A nanobody against nitrogen regulatory protein P-II

A phenylalanine on a helix, with lysines and acidic residues nearby, marks this site on the nitrogen regulatory protein P-II from Flavobacteriaceae. All structures and binding effects described here are predicted by computation, and none is measured.

Target sequence: MKLLLITAVSDFEKEIKQLLKKVNVKSYSYNNVKGVSNTTTEELNSNWFGAEHIENDSVVFYVFVDKEKVDHFFEQVHLFNSKLDSVSKIHLASFNIEKHN

Starting nanobody: QVQLQESGGGLVQAGGSLRLSCTTSGFTGVTLESSWFRQAPGEEREFVGAIRGGSGRTDYADSVKGRFTISRDNAKNTFYLQMNSLKTEDTAVYYCAKKDLVWENGDFVVKTYWGQGTQVTVSS

Residues are numbered sequentially along each chain, without an antibody numbering scheme. The phenylalanine is target F80, and the starting binder meets it with L101 and F108 of CDR3, the third of its binding loops. In the same loop, D107 forms a salt bridge with target K22, and the backbone of G106 accepts a hydrogen bond from that lysine. Each step makes one or more replacements in the parent sequence, meaning the best design so far, and is judged against it.

(1) R52→N replaces a CDR2 arginine that only grazes target S86. Predicted binding is essentially unchanged, and the parent sequence is kept. The asparagine makes similarly marginal contact with target D85 and S86, which suggests that the arginine's length and charge contribute little here.

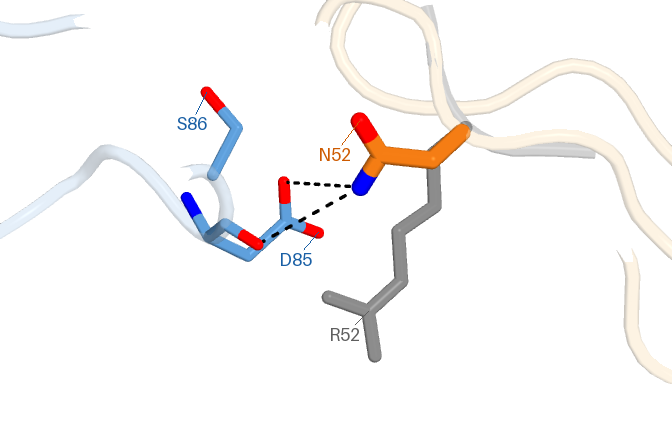
R52→N beside target D85 and S86, with the old side chain in gray, the new one in orange and target residues in blue. Throughout, dashed lines are the polar contacts of just the one model drawn; the text counts only contacts that most of the models share.

(2) W103→D and F108→P alter CDR3 together. The tryptophan lies against target Q18 and K22, while the phenylalanine sits among target E15, Q18, L19 and F80 and makes a backbone hydrogen bond to K83. The pair is predicted to impair binding severely and is dropped. The model finds no reliable placement for the variant. Loss of aromatic packing is a likely cause, although this step cannot divide the effect between the replacements.

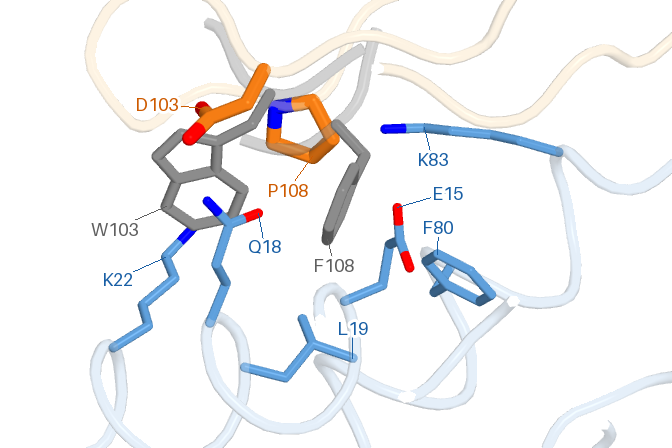
W103→D and F108→P, laid onto the parent's pose, with target E15, Q18, L19, K22, F80 and K83.

(3) L101→I exchanges the CDR3 leucine that rests on target F80 and K83 for its isomer. Predicted binding is stronger, and I101 enters the parent sequence. The isoleucine has the same partners, and binder V30 gains contact with target D11. Branching closer to the backbone may settle the loop more favorably, but the contacts at position 101 do not themselves explain the gain.

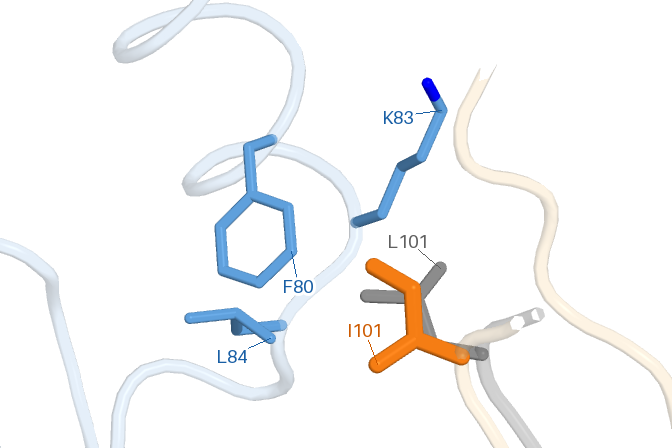
L101→I with target F80, K83 and L84.

(4) L32→Y puts an aromatic ring in place of a CDR1 leucine that leans on target L84. By the model, this variant is far less likely to bind, so L32 stays. No dependable pose emerges. The tyrosine may be too bulky for the space between the loop and the target.

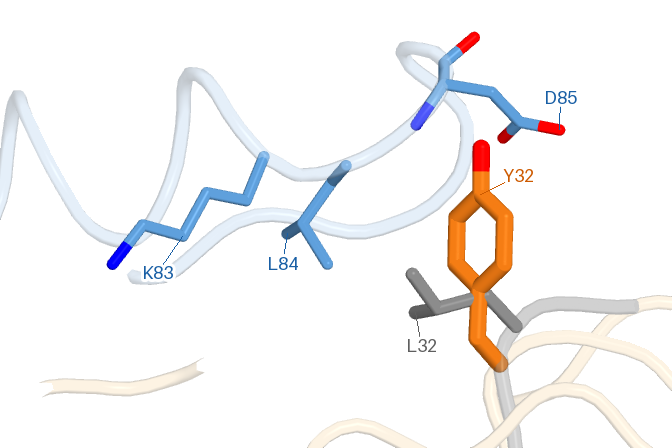
L32→Y near target K83, L84 and D85.

(5) V30→L in CDR1 is combined with V110→E in CDR3. V30 contacts target D11, F12 and E15, and V110 lies against target K83. The combination is expected to hurt greatly and is discarded. The binder's position becomes uncertain. Leucine might crowd a snug site, or glutamate might spoil nonpolar packing along the lysine despite its complementary charge, and either could be responsible.

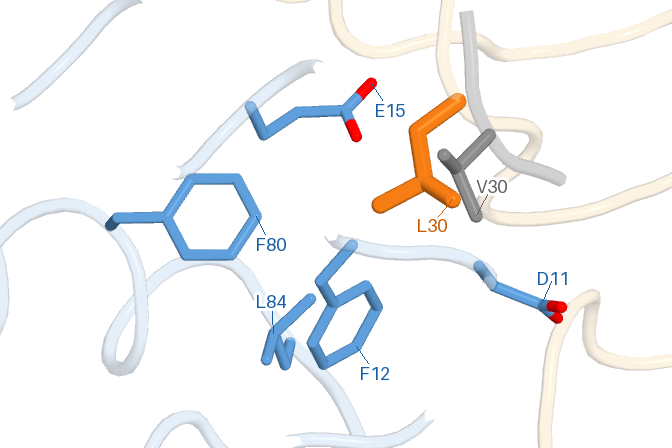
V30→L with target D11, F12, E15, F80 and L84.

(6) F108→P, made alone, removes the ring that meets target E15, Q18, L19 and F80. Predicted binding is much weaker, and the parent sequence stands. The complex cannot be modelled with confidence, so this replacement is disruptive even with W103 present. Proline offers little of the ring's surface, restricts the backbone and lacks an amide hydrogen, all of which could matter.

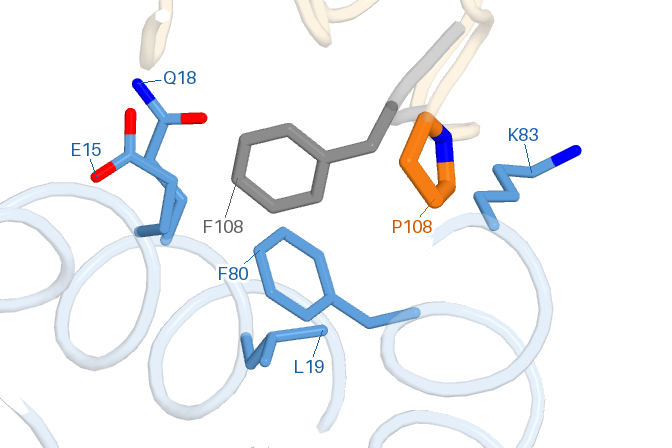
F108→P among target E15, Q18, L19, F80 and K83.

(7) F108→M offers methionine to the same group of target residues around L19 and F80. It is predicted to impair binding sharply, and F108 is retained. Again there is no trustworthy pose. Methionine is hydrophobic and has an ordinary backbone, so the site appears to need the flat, rigid shape that both it and proline fail to reproduce.

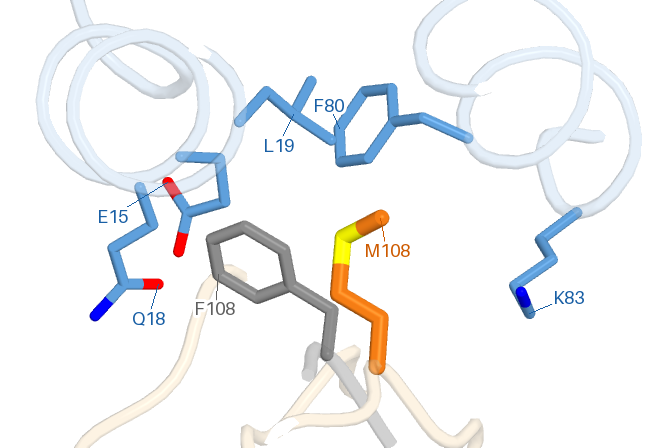
F108→M among target E15, Q18, L19, F80 and K83.

(8) W103→D and F108→P recur, now alongside I101, replacing the rings that cover target Q18, K22, F80 and their neighbors. The model makes binding far less likely, and neither replacement is kept. As in step 2, the binder has no well-defined placement. Isoleucine at 101 evidently cannot compensate.

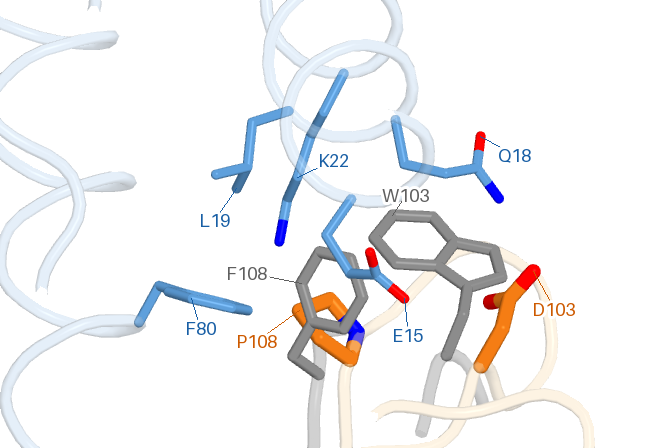
W103→D and F108→P, superimposed on the parent's pose, with target E15, Q18, L19, K22 and F80.

(9) R52→T accompanies I101→F. The arginine now just brushes target D85, and the isoleucine rests on target F80 and K83. Predicted binding is far weaker, leaving the parent sequence unchanged. No reliable contacts can be assigned. Because position 52 tolerates asparagine, crowding by the larger ring at 101 is the more plausible cause, though neither replacement is tested alone.

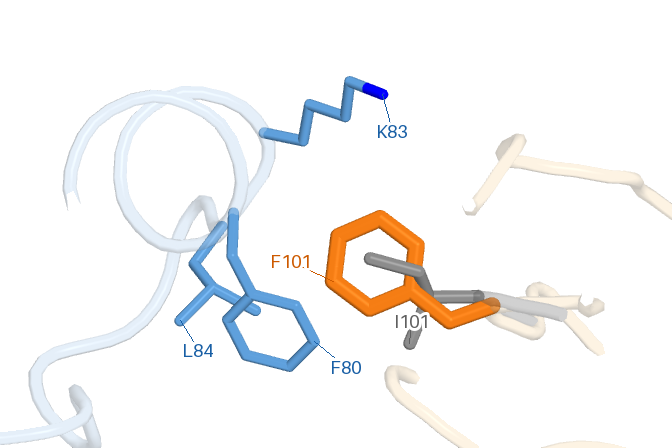
I101→F with target F80, K83 and L84.

(10) G54→T and S55→Y enlarge adjacent CDR2 residues that have no persistent contact with the target. Together they are expected to help, and both join the parent sequence. The binder shifts its pose. T54 meets target V9 and hydrogen-bonds to D11, while Y55 lies against target I54 and N56 and hydrogen-bonds to S37 and N56. Each new side chain combines nonpolar surface with a hydroxyl, which probably suits this partly polar patch.

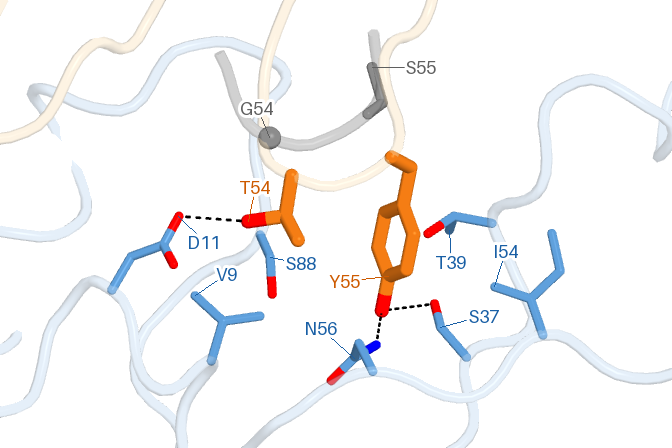
G54→T and S55→Y with target V9, D11, S37, T39, I54, N56 and S88.

(11) T54→G takes away the binder side chain that reaches target V9 and D11, leaving Y55 in place. The reversal is predicted to impair binding, so T54 remains. Glycine makes only a glancing contact with target N56. The threonine thus contributes in its own right, perhaps through its contacts and perhaps by making the loop less flexible.

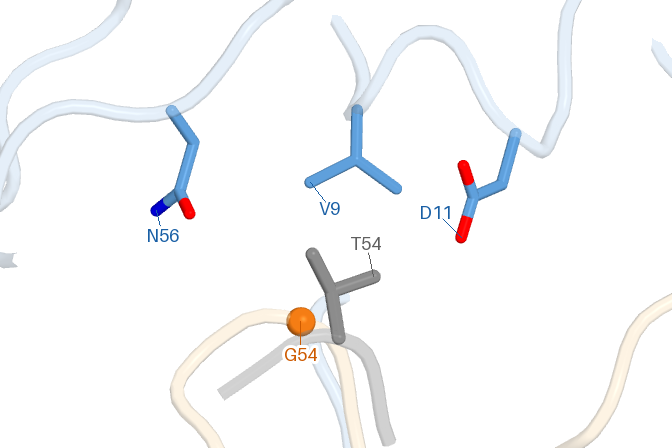
T54→G near target V9, D11 and N56.

(12) G29→Y is paired with Y55→S. The CDR1 glycine has no lasting target contact, whereas Y55 engages target S37, I54 and N56. Predicted binding is weaker, and the pair is set aside. In a shifted pose, Y29 lies along target K14, E15 and Q18 and hydrogen-bonds to Q18, and binder W103 gains contact with target K22. However, S55 holds nothing steadily, and target D11 loses its packing with V30 and its hydrogen bond with T54. These losses appear to outweigh the new contacts.

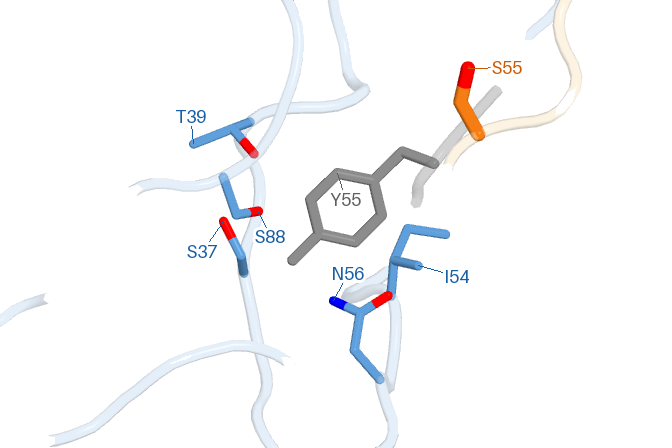
Y55→S with target S37, T39, I54, N56 and S88.

(13) G29→Y now comes with D100→A in CDR3, and neither old residue touches the target consistently. This pair is predicted to improve binding and is carried forward. Y29 rests on target K14 and E15 and hydrogen-bonds to Q18, while A100 remains without a steady partner. Binder V30 gains a backbone hydrogen bond to target E15 but leaves D11. Binder T54 trades its hydrogen bond to D11 for packing, W103 picks up target K22, and L32 loosens from target L84. The tyrosine's fit along the helix is the visible explanation, although removing the charge at 100 may also contribute.

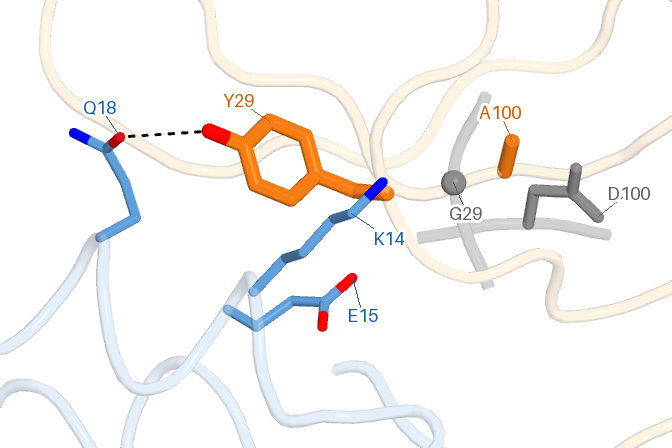
G29→Y and D100→A with target K14, E15 and Q18.

(14) Y29→N substitutes a small amide for the ring that contacts target K14, E15 and Q18. Predicted binding is much weaker, and Y29 is kept. The asparagine hydrogen-bonds to E15 but supplies none of the packing. The binder also loses the V30 backbone bond to target E15, the T54 contact with D11 and the I101 contact with K83. The tyrosine may therefore help to seat all three loops.

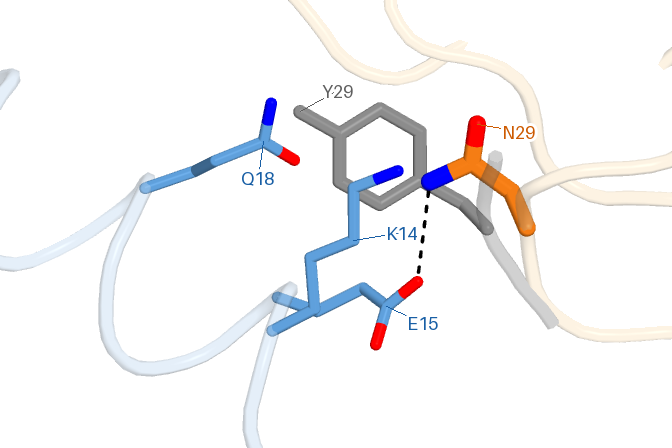
Y29→N beside target K14, E15 and Q18.

(15) Y29→H presents a smaller aromatic ring in place of the tyrosine on target K14, E15 and Q18. The replacement is expected to hurt substantially and is not adopted. Histidine scarcely reaches E15, and the same contacts of V30, T54 and I101 disappear. Aromatic character alone seems insufficient without the tyrosine's reach or its hydroxyl.

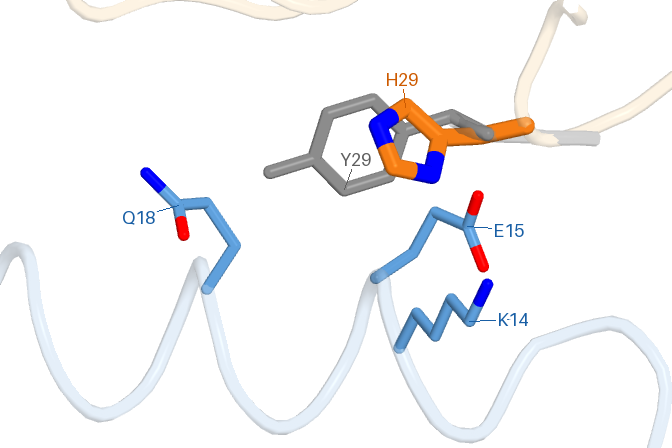
Y29→H beside target K14, E15 and Q18.

(16) Y29→Q and Y55→F change both introduced tyrosines, the first lying on target K14, E15 and Q18, the second now on target L44, I54 and N56. By the model, the variant is much less likely to bind, and both tyrosines stay. Q29 finds no stable partner, while F55 keeps only target I54 and has no hydrogen bond to N56. The losses at V30, T54 and I101 match steps 14 and 15, so position 29 could explain much of the effect, leaving the value of the Y55 hydroxyl unresolved.

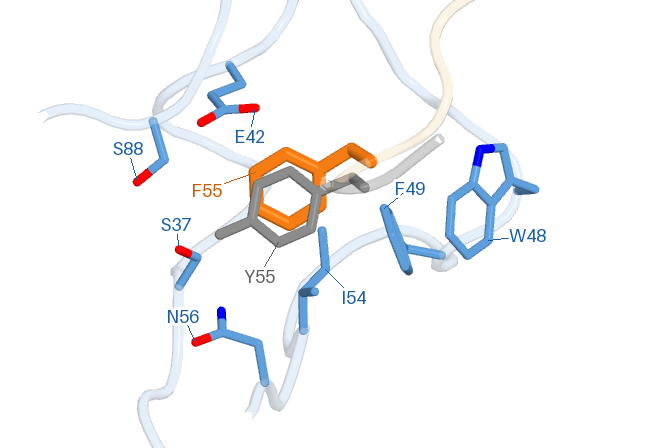
Y55→F with target S37, W48, F49, I54, N56 and neighboring residues.

(17) L32→D and R57→L replace binder residues that are only lightly engaged, L32 with target K83, L84 and D85, and R57 of CDR2 with target E43 and N45. The pair is predicted to impair binding greatly and is rejected. D32 contacts target L84 and hydrogen-bonds to S86 and the backbone of D85, and L57 meets target L44. Binder I101 gains target L84, while T54 loses D11. Despite the added contacts, D32 brings a negative charge close to that of D85. Repulsion and the cost of shedding water may dominate, but an effect of R57→L cannot be excluded.

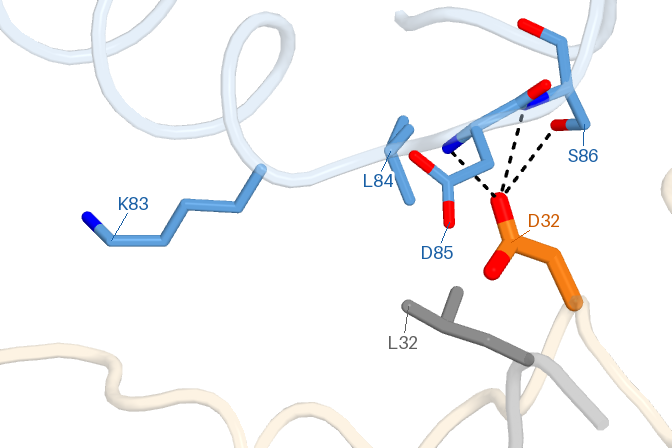
L32→D with target K83, L84, D85 and S86.

(18) W103→S removes the CDR3 indole that lies across target Q18 and K22. Predicted binding is far weaker, so W103 is retained. Serine makes only faint contact with Q18, and binder I101 slips from target K83. The broad ring probably covers the nonpolar stems of the glutamine and lysine in a way that a short polar side chain cannot.

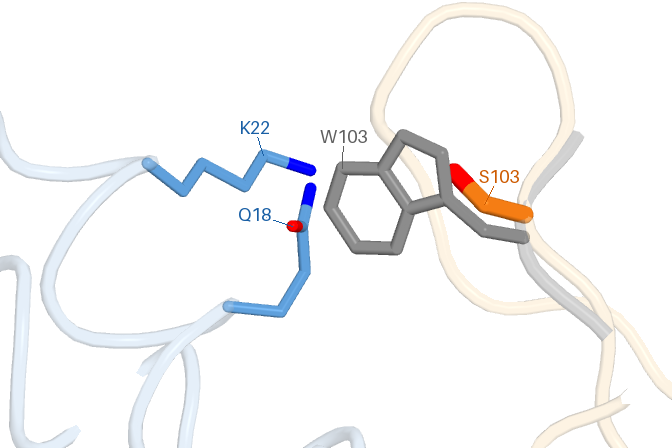
W103→S beside target Q18 and K22.

The best design overall comes from step 13 and carries G29→Y, G54→T, S55→Y, D100→A and L101→I. Its predicted binding is far stronger than that of the starting nanobody, and its interface is modelled with confidence.

Final sequence: QVQLQESGGGLVQAGGSLRLSCTTSGFTYVTLESSWFRQAPGEEREFVGAIRGTYGRTDYADSVKGRFTISRDNAKNTFYLQMNSLKTEDTAVYYCAKKAIVWENGDFVVKTYWGQGTQVTVSS

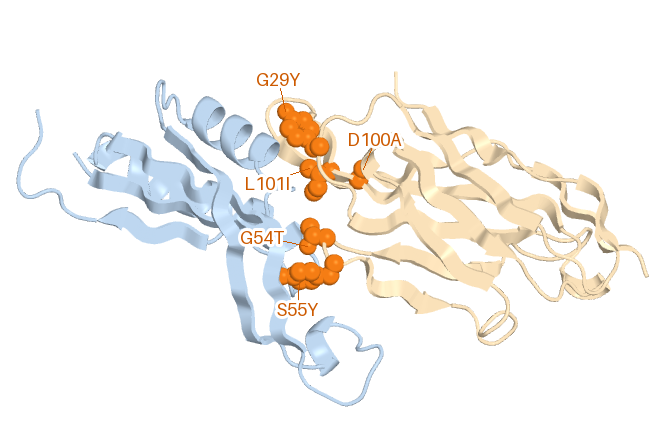
The whole final complex, with the target in pale blue, the binder in pale orange and side chains that differ from the start as orange spheres.

The predictions favor a binder that lays large aromatic side chains along the target helix running through K14 to K22. Tyrosine at 29 combines packing with a hydrogen bond to target Q18, tryptophan at 103 covers Q18 and K22, and phenylalanine at 108 bridges from this helix to target F80 and K83. Compact branched residues accompany the rings: isoleucine is preferred to leucine at 101, V30 rests on target F12 and E15, and V110 on target K83. Binder G106 and D107 maintain their polar bonds to target K22, although neither is varied.

In CDR2, the predictions favor side chains that can both pack and hydrogen-bond. Threonine at 54 contacts target D11 and bonds to S88, and tyrosine at 55, tested only in combinations, lies on target L44, I54 and N56. Position 52 accepts either arginine or asparagine. The clearest things to avoid are smaller side chains at 29 and 103, loss of the ring at 108, and a bulky tyrosine at 32. With less certainty, because the replacements come in pairs, the predictions also disfavor enlarging 30 or 101, placing an acid at 110, and setting a negative charge beside target D85.